The target was a uPAR/Ly6 domain-containing protein from a percomorph fish. Its site combined beta strands, neighbouring loops and a hydrophobic stretch near the C-terminus, and the binder was a 74-residue minibinder with two helices. Every structure and binding outcome described here was computed, and none was measured.

Target sequence: MMKLIPSLTLIWALSSTAGALQCQTCLNQLCLTTVAQTCSSETSCLTASIQANFSGIITQQIYKACASSSLCPTPGSQTFSGNVGFANAVVSANCCNTDNCNINIIPIPPAQTNNSLKCYTCDLFTSNCNSSVQCRGAEDSCIQATLTTLSSNFLAFGCASRNLCAAASLGNLTSLEGVNATGVSCCGSSLCNTFKTNTTLPTTAAPTTSEAGCRIRLGMIHLLLGLLVFTLC

Starting binder: SKEMKRQLRELKFGLKILYEILMDLAEKIMEKAKKGGGGNEEIKELIQLFEMLYEMFMQIMQNYMKMKKEMKKQ

Co-folded model of the target and the binder:
């Protein structure tokens, strides 16, 4: 309960001025309006402009938030890039560490040009990793990972920028997007992402996929998405 | 066509993955709201992420339905 009297508000304000960072966050999808948020333990503000391509469908998004040192290890601009065959994305990100420094708009990443690296990709359905993809721009590594969601498990092999490899290896992707990445490995020469791990496949049971009931998933948003999934079938 | 069938299957799989991610995220948002509003800013960050992924889902869904309708005409 944080709605109380002026004295609690003053204490909260003094705590904010004593060290808590404030960052802009988006109020809508296009991020045309924002609101300041007090960060918990994050030490950076982030703006990210995202262009993603999934099987030929291009989406563009802008994201603003408080960000941890894992996502924003240093202030400044970075480009994250990855391509796993059926999907690719380029993200222009700016990290800064003063109050509300992420108020400006970052343009959608420009078109990336081919570089000299090629990497294996895996077929989404058969898990055959014979195909390859041409890397672009800052994609100086080949990556391999196993991605796990609630009920799906698939291989993600392809091109990645070094900073994407670092973020994936630290597990930052799993905490923010509800996707668990395991067996993450990156390497720096063409076609180096072979389907070879130093450890054998575990024979033990799957981890904690879902314990919370399907009933709790039946909120208003669940009903709308469920109806859309029903029309898919 | 053979290429359209493959693309349609990939889109269907992507929609399934996004649906599951959206459901997990909605559940986390509702859990945090029920446990007593500790991290109002954390909940807002999760809602922002949810809305971003929801828009991606809707764009892919619209294209999937259009392609599926075109394939039925063949």
């Amino acid at each position: 309960m944080m709605k109380l009297i002026p004295s609690l508000t003053l204490i909260w304000a003094l705590s904010s001025t004593a060290g808590a960072l404030q960052c802009q966050t988006c109020l809508n999808q296009l991020c045309l309006t924002t609101v300041a948020q007090t960060c918990s333990s994050e030490t950076s503000c982030l703006t990210a402009s995202i262009q993603a391509n999934f099987s030929g469908i291009i989406t563009q998004q802008i994201y603003k938030a408080c960000a941890s040192s894992s996502l924003c290890p240093t202030p400044g601009s970075q480009t994250f890039s990855g391509n796993v065959g059926f999907a690719n994305a380029v993200v222009s990100a700016n990290c800064c560490n003063t109050d509300n420094c992420n108020i400006n708009i970052i343009p959608i990443p420009p078109a990336q040009t081919n570089n000299s690296l090629k990497c294996y990709t895996c077929d989404l359905f058969t898990s055959n990793c014979n195909s390859s993809v041409q890397c672009r721009g800052a994609e100086d590594s080949c990556i391999q990972a196993t991605l796990t969601t609630l009920s799906s498990n698939f291989l993600a092999f392809g091109c990645a920028s070094r900073n994407l490899c670092a973020a994936a290896s630290l597990g930052n992707l799993t905490s923010l997007e509800g996707v668990n990445a395991t067996g993450v490995s990156c390497c720096g020469s063409s076609l180096c992402n072979t389907f070879k791990t130093n450890t054998t496949l575990p024979t033990t049971a799957a981890p904690t996929t879902s314990e919370a009931g399907c009933r709790i998933r039946l909120g208003m948003i669940h009903l709308l998405l469920g109806l859309l999934v029903f029309t898919l079938c | 066509s053979k290429e359209m069938k493959r693309q349609l299957r990939e889109l269907k799989f992507g929609l399934k993955i996004l649906y599951e991610i959206l459901m997990d995220l909605a559940e986390k948002i509702m859990e945090k709201a029920k446990k007593g509003g500790g991290g109002n800013e954390e909940i807002k960050e999760l809602i922002q992420l949810f809305e971003m992924l929801y828009e991606m889902f809707m764009q892919i869904m619209q294209n999937y339905m259009k392609m599926k309708k075109e394939m039925k005409k063949q």

At the start, binder helix 1 lay against target residues including F54, S55, F125 and T149, while helix 2 crossed the strand carrying T59, Q61 and Y63. Each trial made several swaps in the working design, meaning the best binder so far.

Trial 1 was R9->M/E51->Q. Binder R9 had rested on target F125, and E51 had no lasting contact. The prediction left the binder about as potent at binding as before. M9 still lay on F125 and Q51 stayed free, suggesting that neither charge mattered much. The swaps were not kept.

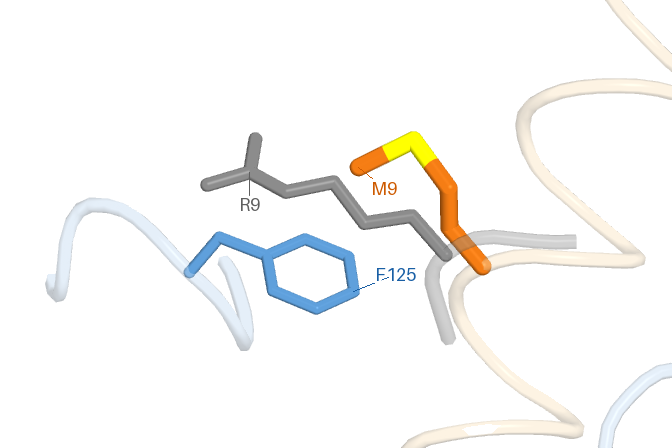
R9->M beside target F125, with the old side chain gray, the new one orange and target residues blue. These views use one predicted model apiece and draw its polar contacts as dashes; the text goes by what most predictions agree on, which may be fewer bonds.

Trial 2 was D24->L/K28->E/Q48->F. Binder D24 and K28 had grazed target G178, while Q48 hydrogen-bonded to the target backbone at C26 and K64. Put simply, this binder was predicted to stick more tightly, and it became the working design. In a shifted pose, L24 met target L150, L176 and G178, E28 met L176, and F48 met L46, Y63 and L71. Covering these hydrophobic patches probably helped, though no single swap could be credited.

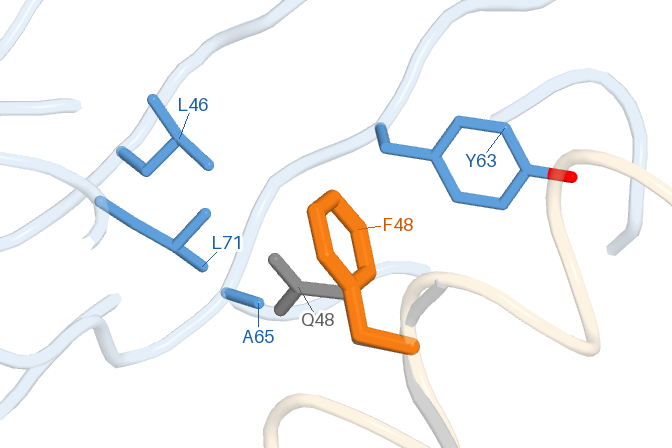
Q48->F among target L46, Y63, A65 and L71, with the old binder laid onto the new pose.

Trial 3 was E10->Q/K44->N/F50->V/M52->Y. Binder E10 and K44 had hydrogen-bonded to target S55 and S40 respectively, F50 had brushed I221, and M52 had lain on I50 and Y63. This sequence was modelled to bind far more loosely and was dropped. No reliable pose emerged, so crowding by the tyrosine or disturbed hydrogen bonds remained guesses.

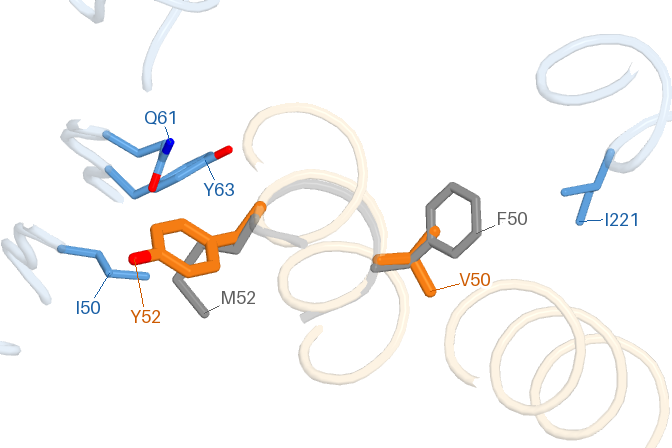
M52->Y/F50->V laid onto the earlier pose, near target I50, Q61, Y63 and I221.

Trial 4 was L25->M/E45->L. Binder L25 had touched target L176, and E45 had hydrogen-bonded to S68 and S70. The computed binding call was essentially unchanged, so the working design stood. M25 kept the contact with L176, and L45 settled on target Y63, perhaps making up in nonpolar contact for the lost hydrogen bonds.

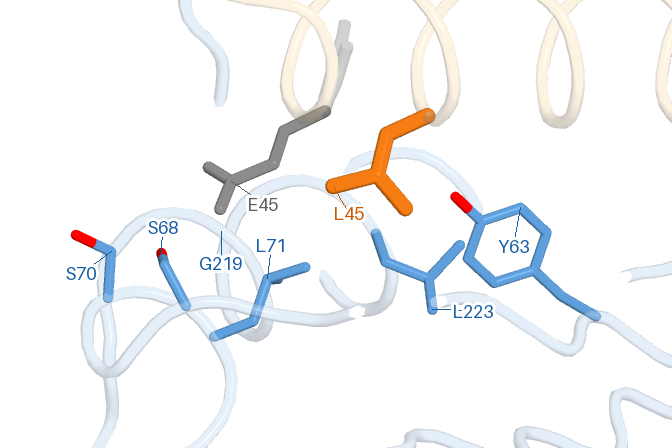
E45->L with target Y63, S68, S70 and L71.

Trial 5 was E20->G/F57->K. Binder E20 had hydrogen-bonded to target T149 and S151, whereas F57 had no regular partner. The pair appeared detrimental to predicted binding and was discarded. Neither new residue held a contact. Glycine removes the bonding side chain and tends to loosen helices, making it the likelier cause, although losing F57 might have affected the binder's own packing.

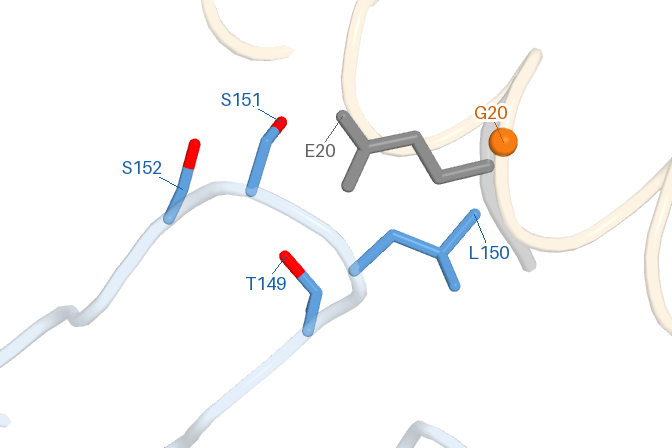
E20->G beside target T149, L150, S151 and S152.

Trial 6 was F48->Q/M52->F. Binder F48 had sat against target L46, Y63 and L71, and M52 against I50 and Y63. In this variant, modelled recognition of the target was far poorer, and it was set aside. The binder could not be placed with confidence. These positions are one helical turn apart, so changing both may have disrupted a shared contact patch.

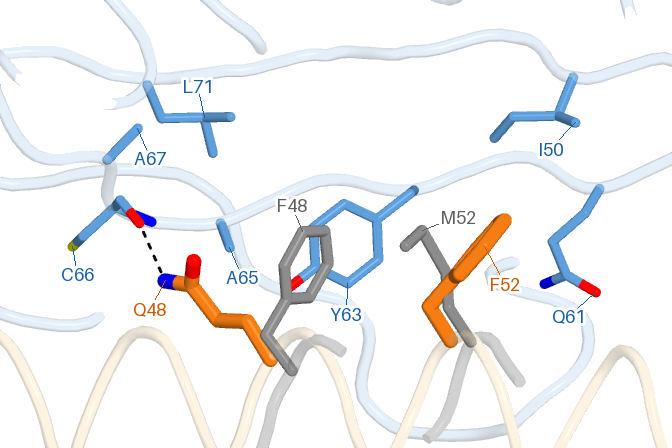
F48->Q/M52->F near target I50, Q61, Y63 and L71.

Trial 7 was E51->Q/Q59->N. Binder E51 had skimmed target Y63, while Q59 touched T59 and bonded to the backbone of Q60. The swaps were predicted to make binding more potent, and both entered the working design. N59 hydrogen-bonded to target T59 and the I58 backbone, and binder I60 reached target I57. Since Q51 had no steady contact and had featured in the neutral first trial, the shorter amide at 59 was the likelier contributor.

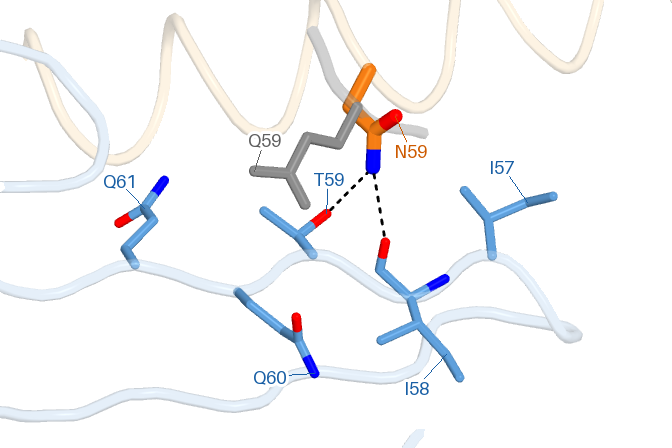
Q59->N along target I57, I58, T59, Q60 and Q61.

Trial 8 was K44->Q/F48->Q/M52->F. Binder K44 had lightly touched target S40 and E42, F48 had leaned on Y63, and M52 on I50 and Q61. This binder was expected to stick far less tightly and was not kept. There was no dependable pose to inspect, but the echo of trial 6 cast suspicion on pairing Q48 with F52.

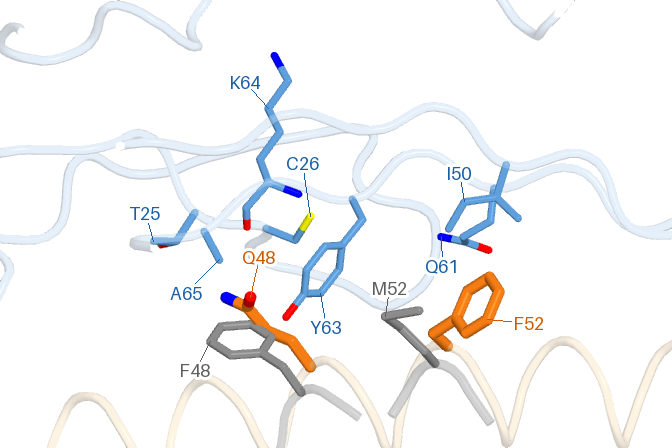
F48->Q/M52->F with target C26, I50, Q61 and Y63.

Trial 9 was R9->H/L25->I/Y64->F. Binder R9 had contacted target F125, L25 had contacted L176, and Y64 had no stable partner. The sequence bound more loosely in the model and was rejected. H9 kept F125 and added a bond to the target's L124 backbone, I25 kept L176, and F64 stayed free. Binder E20 lost a bond to the target's L150 backbone, but the contacts did not clearly explain the decline.

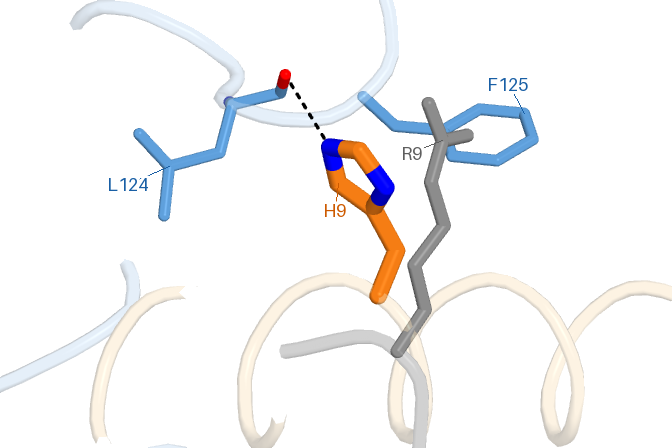
R9->H beside target L124 and F125.

Trial 10 was I21->L/F48->Q. Binder I21 had just reached target L176 and V179, and F48 had rested on Y63. Predicted binding was about level with the working design, which stayed. L21 nestled against target L176, G178 and V179, while Q48 touched Y63 and bonded to the C26 and K64 backbone. Glutamine thus seemed tolerable alongside binder M52, unless L21 was masking a cost.

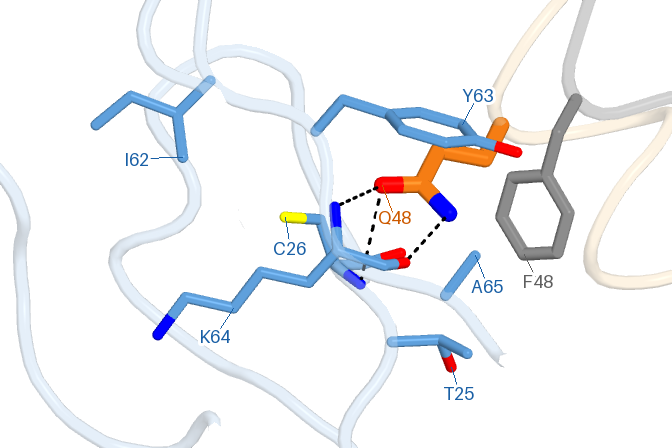
F48->Q among target C26, Y63, K64 and A65.

Trial 11 was R6->Y/L22->W/K44->L. Binder R6 had formed a salt bridge with target D123, L22 had no lasting contact, and K44 had grazed S40 and E42. The set appeared strongly detrimental to computed binding and was dropped. Y6 hydrogen-bonded to target D123 and touched F125, W22 reached L225, and L44 brushed Q37. Binder E20 and E41 each lost a hydrogen bond as the pose moved, but nothing obviously accounted for so large a fall.

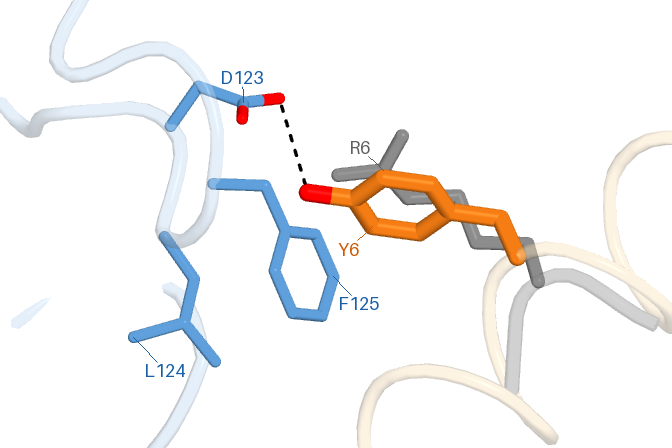
R6->Y with target D123, L124 and F125.

Trial 12 was L18->F/E41->S/K44->Q/M52->F. Binder L18 had no steady partner, E41 had bonded to target S41 close to the like-charged E42, K44 had skimmed S40 and E42, and M52 had lain on I50 and Q61. Predicted recognition was better, and this variant became the working design. F18 found target F54, binder S41 hydrogen-bonded to target E42, and Q44 grazed Y63 and A65. F52 spread over target I50, A52, T59, Q60 and Q61, while its neighbour F48 gained I50 and Q61. Aromatic packing and relief of charge repulsion could both have contributed. Unlike in trials 6 and 8, F52 here had F48 beside it.

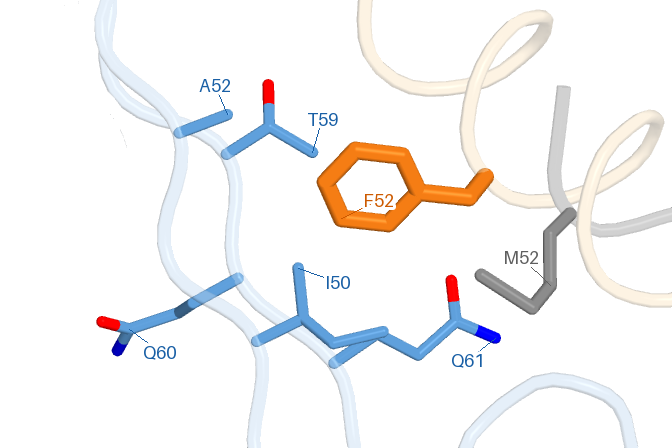
M52->F against target I50, A52, T59, Q60 and Q61.

Trial 13 was M30->E/K34->R/S41->L/F57->N. Of these binder residues, only S41 had consistently engaged the target, at E42. The variant was computed to be about equally potent at binding and was not adopted. L41 touched E42 without the hydrogen bond, and the others stayed uninvolved. That bond therefore seemed dispensable, and the tolerated loss of F57 pointed further toward E20->G as the problem in trial 5.

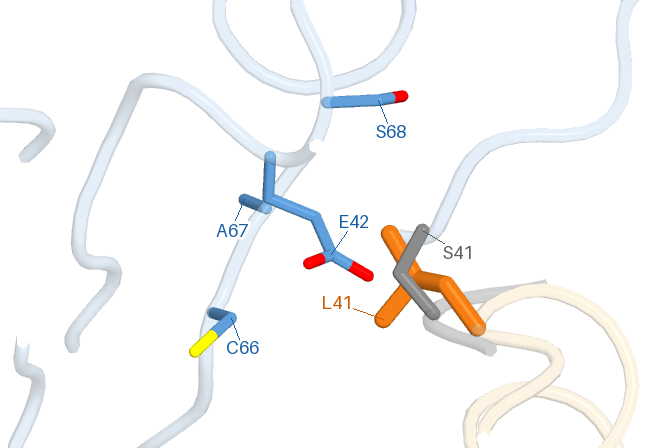
S41->L near target E42, C66, A67 and S68.

Trial 14 was R6->Y/Q44->K/F48->Y. Binder R6 had paired with target D123, Q44 had brushed Y63 and A65, and F48 had covered I50, Q61 and Y63. This binder was predicted to stick much as before, leaving the working design in place. Y6 again met target D123 and F125, K44 made only glancing contact, and Y48 kept Y63 while bonding to the C26 backbone. Either aromatic ring apparently served at 48, and L22->W or K44->L now looked the likelier culprit in trial 11.

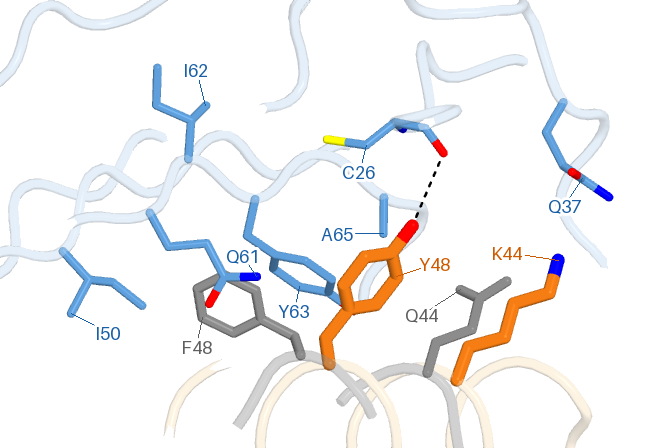
Q44->K/F48->Y with target C26, Q37, I50, Q61 and Y63.

Trial 15 was F48->Q/L49->I. Binder F48 had lain across target I50, Q61 and Y63, while L49 had no persistent contact. The sequence was predicted to bind far more loosely and was discarded. Q48 held only a bond to the target's C26 backbone, and I49 stayed free. Binder F52 lost target A52 and T59, and F18 lost F54. The ring at 48 may have supported the pose those aromatics needed, although an effect of I49 could not be excluded.

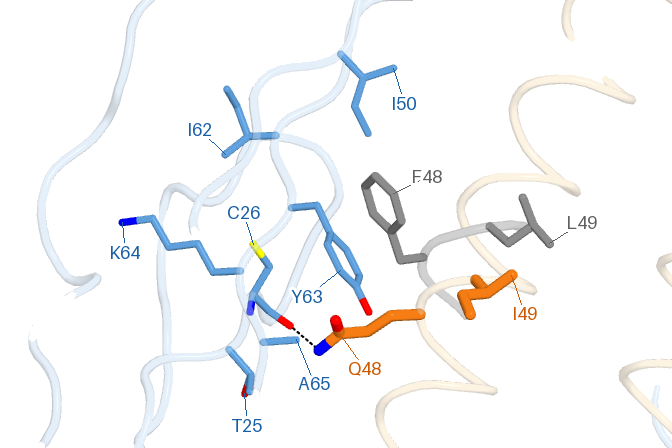
F48->Q/L49->I near target C26, I50, Y63 and K64.

Trial 16 was E10->K/E27->D/F48->Q. Binder E10 had bonded to target S55 and touched F125, E27 had touched H222, and F48 had covered I50, Q61 and Y63. Modelled recognition was far poorer, and the swaps were not kept. No trustworthy pose resulted. Reversing the charge at 10 might have hurt, but the recurring combination of Q48 and F52 may have been enough.

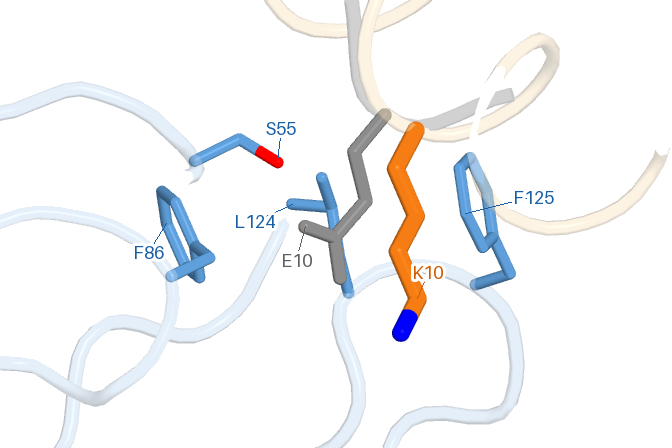
E10->K laid onto the earlier pose, near target S55, F86, L124 and F125.

The best design came from trial 12. It carried L18->F/D24->L/K28->E/E41->S/K44->Q/Q48->F/E51->Q/M52->F/Q59->N and was predicted to bind far better than the start, with a confidently modelled interface.

Final binder: SKEMKRQLRELKFGLKIFYEILMLLAEEIMEKAKKGGGGNSEIQELIFLFQFLYEMFMNIMQNYMKMKKEMKKQ

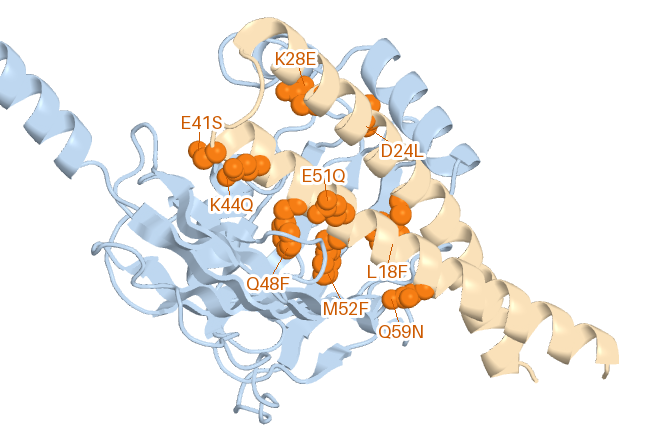
The final complex, with the target pale blue, the binder pale orange and side chains that differ from the start as orange spheres.

On binder helix 2, the predictions favored an aromatic pair, F or Y at 48 with F at 52, over the target strands around I50, Q61 and Y63. They also favored designs with a short amide at 59 bonding to target T59 and an uncharged residue at 41 beside target E42. On helix 1, they favored F18 against target F54, leucines at 24 and 25 by the L176 and G178 loop, and E20 bonding to T149 and S151. Binder E10 and F13 also carried contacts, with target S55 and the F125 and F154 patch respectively, though F13 was never varied.

Because swaps always came in groups, these assignments remained inferences. The clearest thing to avoid in the predictions was glutamine at 48 together with phenylalanine at 52, followed by glycine at 20. Tyrosine at 52, tryptophan at 22, leucine at 44 and replacements for E10 also warranted caution, having appeared only in variants predicted to bind far more weakly.